# Tuning a nanobody against a Chloroflexota CpXC domain-containing protein

Target sequence: MQLRCTYCQTMFAIGREEKLIAIQSMNDENLQYYHAHCPKCRRANRVERLKLEHSYPNWQADLKAITDAPADDSQAGKKL

Starting nanobody (VHH), 119 residues: QVKLQESGGGLVQPGESLTLSCAVSVRNFYLYSMGWYRQAPGKQREMVASISLLGIIEYLDSVKGRFTVSRDNTKNTVKLQMNSLKPEDTAIYYCNASIIRDGLLENYWGQGTQVTVSS

Folding the sequences together gives this model.
């Protein structure tokens, strides 16, 4: 998802990994917003949780997979 | 606090194998992207292998097909299997953990483990 910094107008992106980390942090802190820092001026830009979630439809499945994931070779029938 | 400890380095002959391990002490290890870097004397540190929190893996071209990175989120460990070792692989190998927190990239490094491939 793309943001325009409200201070210096620099355009920057929030990637999928950052979105998952942000959502988990907001879960842990019971927050509904995230502060994305502009890469140029370093000022915080507020992003609503719902906007992050809407920009990443699969976030719940991916977050569950990384918390439940085994070692990187899981399909080869690694018998426990 | 994030603590990383590498192990498994040593002296080997060309063509032999080593397995490096990195033990990571941190909460929510599954949110970290992990990597192996190396530095030979007089050279800049270079990325050897990385594995993201989403399981996306990248390798340095010169190690593709010989090295395999893996992570275990239940044991908070990252491993680098190094096969067909060459004298050019001689370096100090470092474990790295990275995370984007509040839009800021944080990097954490281990102390390194020496790998020496005799010529």
């Amino acid at each position: 998802m793309q943001l325009r910094c409200t201070y210096c107008q620099t355009m920057f992106a929030i990637g999928r990994e950052e979105k998952l980390i942000a959502i988990q942090s907001m879960n842990d802190e019971n927050l509904q917003y995230y502060h994305a820092h502009c890469p140029k001026c370093r000022r915080a830009n507020r992003v609503e949780r719902l906007k992050l979630e809407h920009s990443y439809p699969n976030w719940q499945a991916d977050l569950k997979a990384i918390t439940d994931a085994p070692a990187d070779d899981s399909q080869a029938g690694k018998k426990l | 606090q994030v603590k990383l400890q590498e192990s498994g380095g040593g002296l080997v002959q060309p063509g032999e194998s080593l397995t490096l391990s990195c033990a990571v002490s941190v909460r929510n290890f599954y949110l970290y992207s992990m990597g192996w870097y190396r530095q030979a004397p007089g050279k800049q540190r270079e990325m050897v292998a990385s594995i993201s929190l989403l399981g996306i893996i990248e390798y340095l071209d010169s190690v593709k097909g010989r090295f395999t990175v893996s992570r275990d989120n239940t044991k908070n460990t990252v491993k680098l299997q190094m096969n067909s070792l060459k004298p050019e692989d001689t370096a100090i190998y470092y474990c790295n953990a990275s995370i984007i927190r509040d839009g800021l990239l944080e990097n954490y490094w281990g102390q390194g483990t020496q790998v020496t491939v005799s010529s």

The site on this CpXC domain-containing protein had a helical part and a strand edge. The helices offered charged R16, E17, E18 and D62, polar Q24 and T67, and hydrophobic L20, I21, L63 and I66, while the strand ran from Y34 to H37. The starting binder met the helices mainly with CDR1 and CDR2, and its CDR3 reached from target E18 and I21 across to the strand. Numbering is sequential along each chain and follows no antibody scheme.

All structures and binding effects here were predicted by computation, and none was measured. Each variant was built on the best design so far, the incumbent, and compared with it.

## 1. L54F

L54F, in CDR2, came out behind in the prediction. The leucine had nestled against target R16, E17, L20 and D62. Phenylalanine lost D62, and binder S52 lost its hydrogen bond to target E17, although the backbone of binder G103 gained one to target E18. A flat, rigid ring probably fitted this spot less well than a leucine.

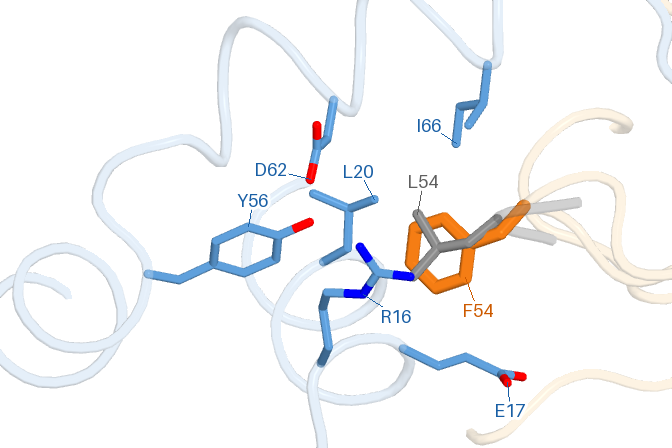
L54F near target R16, E17, L20 and D62, with the old side chain in gray, the new one in orange and target residues in blue. Each close-up shows one of several predicted models, with close polar atoms joined by dashes; the description keeps to bonds found in a majority of the models.

## 2. S52G

With S52G, also in CDR2, the prediction was essentially level, and the incumbent stayed. Removing the hydroxyl removed a hydrogen bond to target E17, and neighboring binder L53 came away from target I21. The serine's bond apparently added little, perhaps because water solvates an exposed carboxylate about as well.

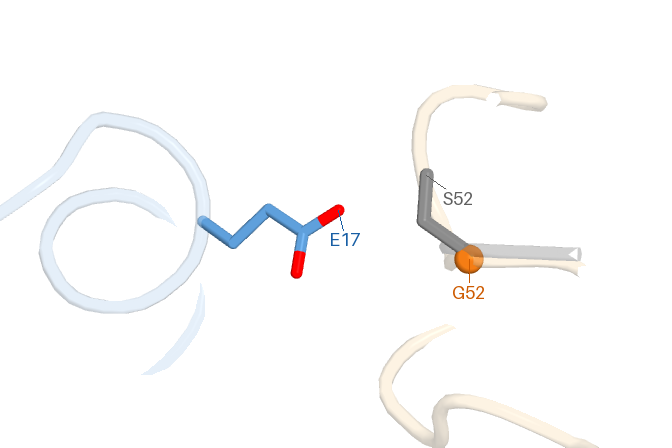
S52G beside target E17.

## 3. L54I

L54I underperformed in silico. Isoleucine still lay against target R16 and E17 but exchanged L20 and D62 for L80. The binder shifted, and its framework residue N73 lost a hydrogen bond to the backbone of target I66. Since the two side chains are isomers, shape was the likely problem: isoleucine branches closer to the backbone.

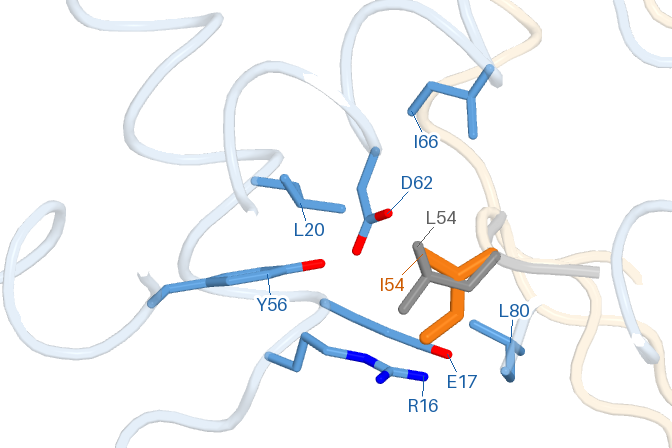
L54I with target R16, E17, L20, D62 and L80.

## 4. Y30Q, R101Y, L104W

Combining Y30Q in CDR1 with R101Y and L104W in CDR3 produced a large predicted loss. Previously, binder Y30 had rested on target I66 and T67, R101 had grazed target Y34, and L104 had leaned on target H37. The variant could not be placed reliably, so its contacts were unknown. Losing an aromatic ring over a hydrophobic residue may have hurt, but so might either new ring in CDR3.

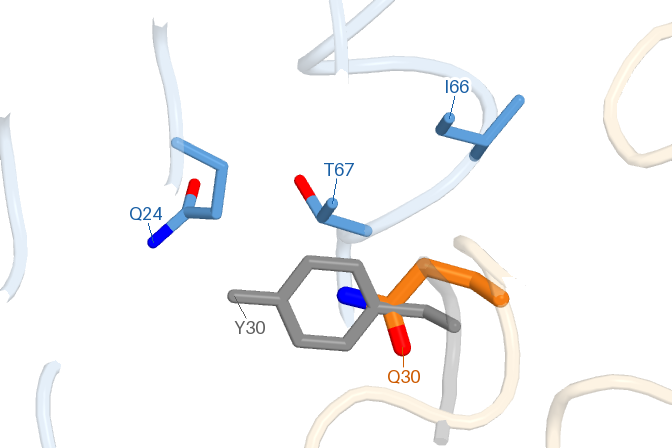
Y30Q near target Q24, I66 and T67.

## 5. S33T

The CDR1 substitution S33T made no appreciable difference in silico and was not kept. Serine and threonine both only brushed target E17. Elsewhere, binder Y30 picked up target Q24 while binder L104 let go of target H37. A small hydroxyl-bearing residue seemed acceptable here with or without the extra methyl.

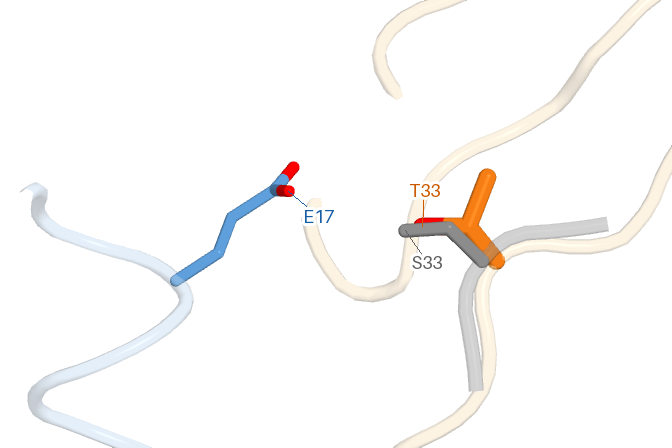
S33T beside target E17.

## 6. S33I

S33I fell behind the incumbent in the prediction. Isoleucine made the same marginal contact with target E17 as serine, so the contacts did not explain the result. One possibility is that it brought nonpolar bulk near a carboxylate with no useful packing in return.

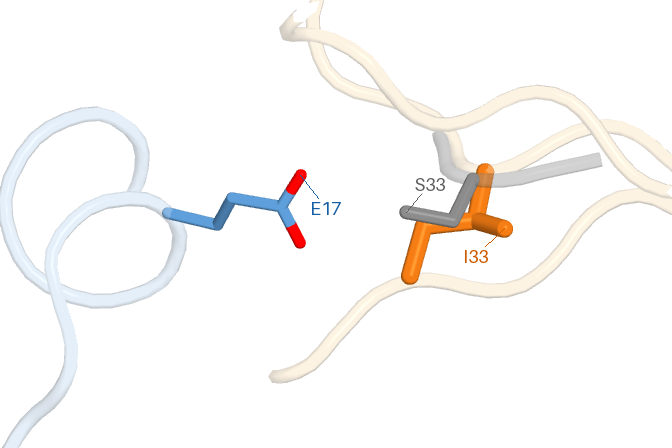
S33I next to target E17.

## 7. L31N

L31N, in CDR1, underperformed badly in silico. The leucine had sat against target I21 and Q24, and with asparagine there was no dependable docked arrangement. The two residues are similar in size, which suggests that the position needed a nonpolar surface to cover target I21 and that an amide could not supply it.

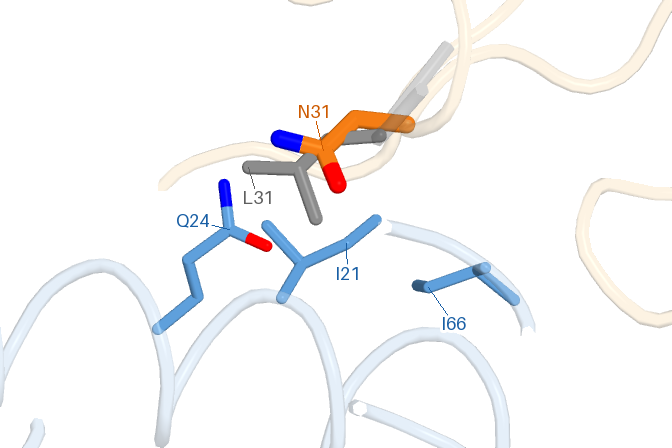
L31N with target I21, Q24 and I66.

## 8. I51V, L53F, G103A

I51V and L53F in CDR2, together with G103A in CDR3, came out far behind in the prediction. Binder I51 had made no lasting contact with the target, L53 had pressed against target E17 and I21, and the backbone of G103 had hydrogen-bonded to target Y34. The variant's placement was uncertain. A ring at 53 could have crowded the helix, or a methyl at 103 could have disturbed the loop, but the effects could not be separated.

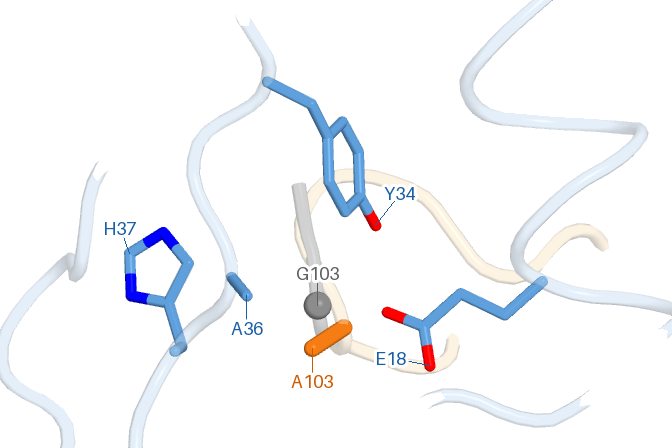
G103A near target E18, Y34, A36 and H37.

## 9. I51L, L54M, R101S

The set I51L, L54M and R101S was a predicted loss. Binder position 51 stayed clear of the target, and serine at 101 gave up the arginine's faint contact with target Y34. Methionine at 54 held target E17, L20 and D62 but not R16, and binder N73 lost its bond to the backbone of target I66. This was consistent with a preference for leucine at 54, without isolating it.

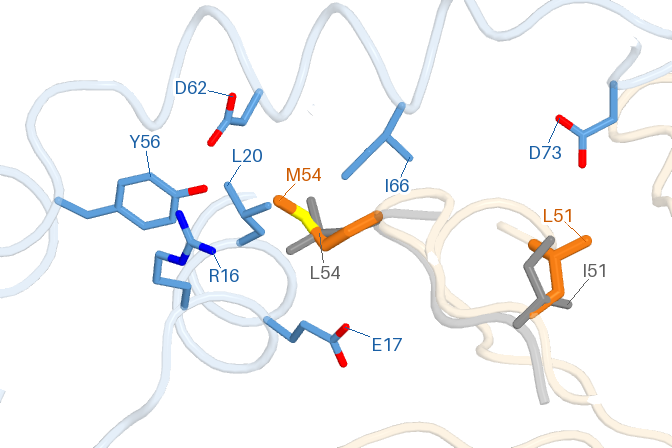
L54M and I51L, with target R16, E17, L20, D62 and I66 drawn.

## 10. S33N

S33N underperformed the incumbent in silico. Asparagine formed a hydrogen bond to target E17, which serine had hardly reached, so the contact alone would have suggested a gain. Taken with the threonine and isoleucine results, this hinted that binder position 33 suited a small hydroxyl side chain better than a larger one of either polarity.

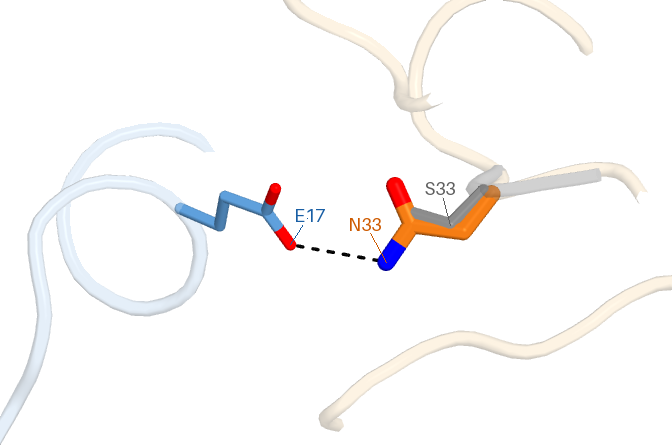
S33N alongside target E17.

## 11. L53G

A large predicted loss followed from L53G. The leucine had covered target E17 and I21, and without it the binder had no well-defined position on the target. As a lone substitution, this showed that the prediction depended heavily on L53. Glycine presumably left a gap over the helix and may also have loosened CDR2.

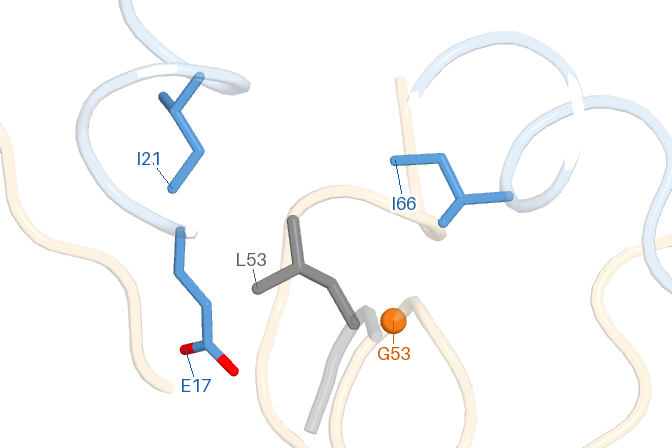
L53G near target E17, I21 and I66, with the variant laid onto the earlier design's pose.

## 12. L31W

L31W came out behind in the prediction. Tryptophan kept target I21 and Q24 and also reached L20, L63 and I66. However, the binder moved: its L53 left target I21, its L54 left target R16, and its N73 lost the bond to the backbone of target I66. The indole apparently suited the hydrophobic surface but was too big to fit without displacing its neighbors.

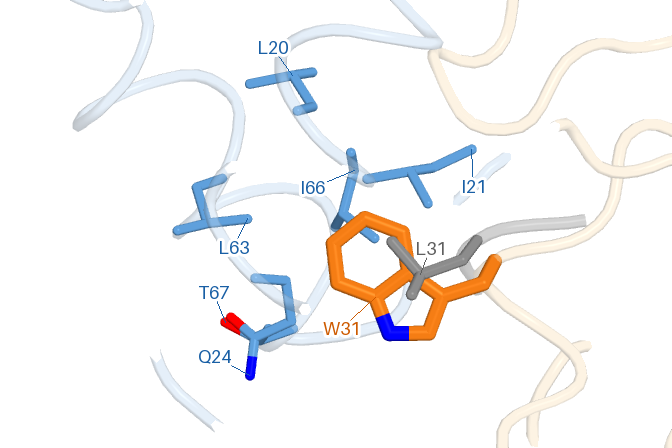
L31W among target L20, I21, Q24, L63 and I66.

## 13. L31P

L31P trailed by a wide margin in silico. The leucine's contacts with target I21 and Q24 gave way to a complex that could not be modelled with confidence. Proline is largely nonpolar, but it is short and restricts the backbone, so it may have failed to reach the helix or bent CDR1. Together, the substitutions at 31 pointed to a need for hydrophobicity with about leucine's reach.

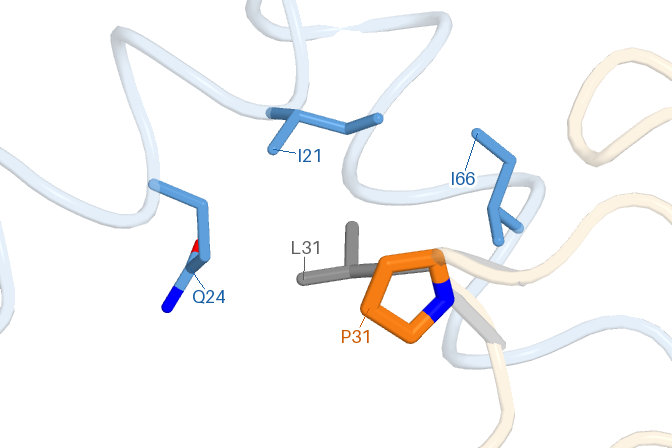
L31P with target I21, Q24 and I66.

## 14. L53R, I100M, D102Y

L53R in CDR2, with I100M and D102Y in CDR3, underperformed severely in silico. In the incumbent, binder L53 lay on target E17 and I21, I100 lay on target E18, and the backbone of D102 bonded to target H37. No trustworthy binding mode emerged for the variant. Given L53G, putting a charge in place of that leucine was a plausible cause, though the CDR3 changes could have contributed.

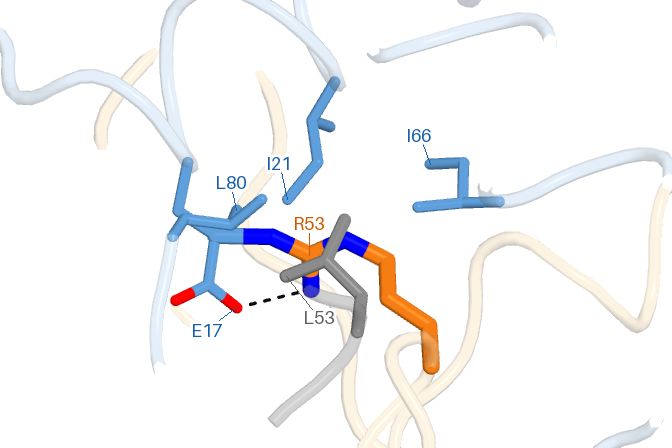
L53R near target E17, I21, I66 and L80.

## 15. D102E

D102E came out ahead in the prediction and became the incumbent. Aspartate had offered only a hydrogen bond from its backbone to target H37. With glutamate, the backbone bonded to both target Y34 and H37, including a main-chain pairing with H37, and the residue lay against H35 and H37. The backbone of binder G103 also gained a bond to target E18. As the charge was unchanged, the extra methylene probably helped by letting CDR3 settle along the strand.

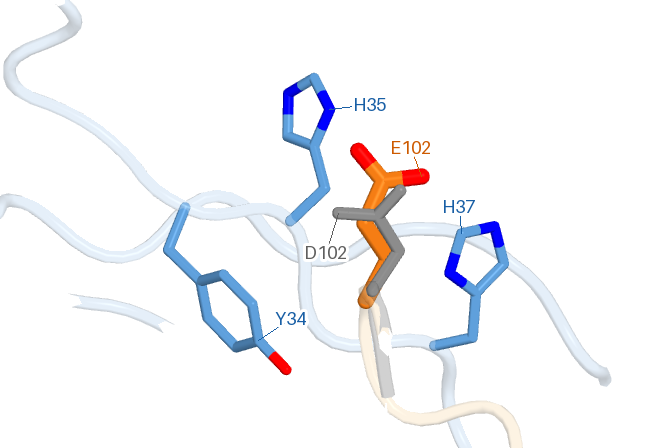
D102E beside target Y34, H35 and H37.

## 16. G55S

G55S, in CDR2, finished about even with the incumbent in silico and was not carried forward. Glycine had made no consistent contact, and serine only skimmed target K79. The position seemed peripheral enough to accept a small side chain without benefiting from it.

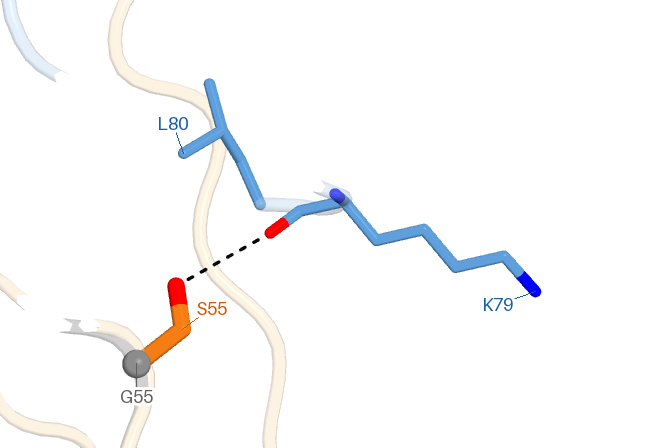
G55S near target K79 and L80.

## 17. S52R

S52R gave a predicted gain and joined D102E in the incumbent. Where serine had made a hydrogen bond to target E17, arginine lay along that side chain and formed a salt bridge with it. A long, positively charged residue is a natural partner for an exposed glutamate. That would explain why arginine helped even though removing the serine's hydroxyl had cost little.

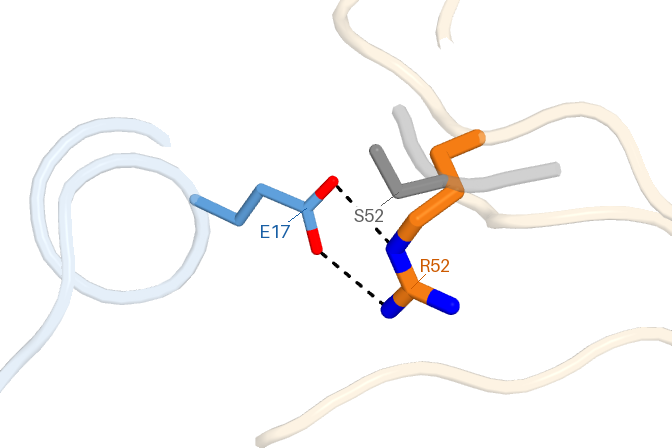
S52R with target E17.

## 18. I100R, E102H, L104F

The CDR3 combination I100R, E102H and L104F outperformed the incumbent in silico and replaced it. Arginine at 100 kept isoleucine's contact with target E18, adding a complementary charge but no modelled salt bridge. Phenylalanine at 104 rested on target H37, whereas the leucine had by then only grazed target R42.

Histidine at 102 kept the main-chain pairing with target H37 and the backbone bond to Y34. It packed against target Y34 in place of H35 and H37, donated or accepted a hydrogen bond at the backbone of H35, and bonded to E18 through its own backbone. Binder R101 and L54 picked up target I21 and R16 respectively, while binder G103 lost its bond to target Y34. A closer fit along the strand and less negative charge near target E18 were both plausible reasons, but no single substitution could be credited.

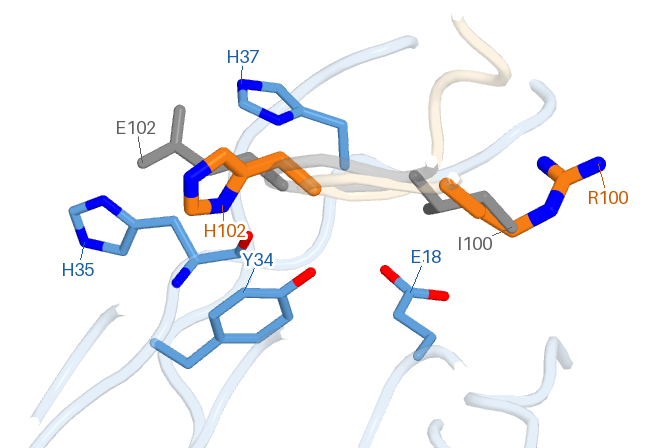
E102H and I100R with target E18, Y34, H35 and H37.

## 19. R52Q

R52Q was a predicted loss, so arginine stayed. Glutamine had only slight contact with target E17, giving up both the packing and the salt bridge, and a new contact between binder I57 and target Q75 did not compensate. Because glutamine is also fairly long and polar, arginine's advantage probably came from its charge and additional reach.

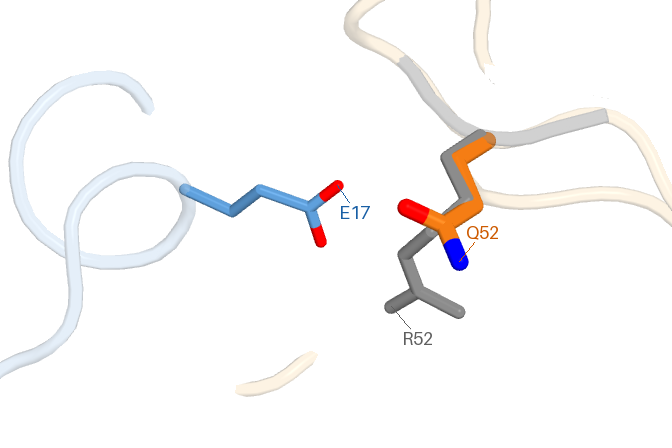
R52Q beside target E17.

## The final design and what this target wants

The best design overall came from variant 18. It carried S52R, I100R, D102H and L104F relative to the start, and it came out far ahead of that design in the prediction, with a confidently modelled interface.

Final sequence: QVKLQESGGGLVQPGESLTLSCAVSVRNFYLYSMGWYRQAPGKQREMVASIRLLGIIEYLDSVKGRFTVSRDNTKNTVKLQMNSLKPEDTAIYYCNASIRRHGFLENYWGQGTQVTVSS

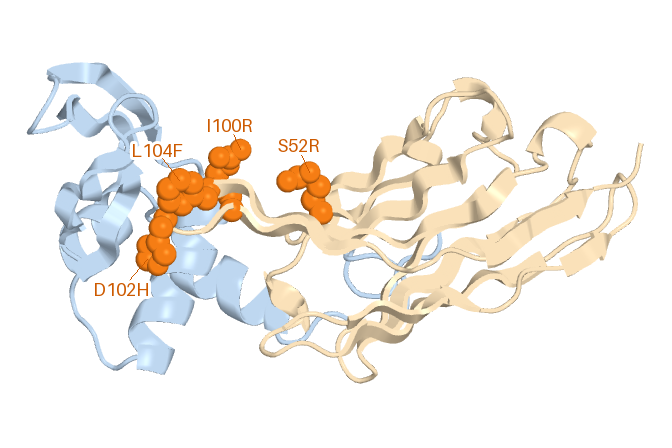
The whole final complex, with the target in pale blue, the binder in pale orange and side chains that differ from the start as orange spheres.

The predictions favored a hydrophobic center of carefully matched size. Binder L31 lay against target I21 and Q24, L53 against E17 and I21, and L54 against R16, E17, L20 and D62, and every variant that replaced one of these leucines fell behind. Beside them, binder Y30 covered target I66 and T67, and binder N73 bonded to the backbone of I66, though neither was tested alone.

Around that center, the predictions favored arginine at binder 52 to pair with target E17, and a CDR3 whose backbone hydrogen-bonded to target E18 and the Y34 to H37 strand. Glutamate did better than aspartate at binder 102, and histidine did better still when accompanied by R100 over target E18 and F104 over target H37.

The changes to avoid, by these predictions, were polarity, proline or great bulk at binder 31, removal of the side chain at 53, a ring or β-branch at 54, and residues larger than threonine at 33. The predictions did not reward added contacts as such, least of all when they pushed the central leucines out of place.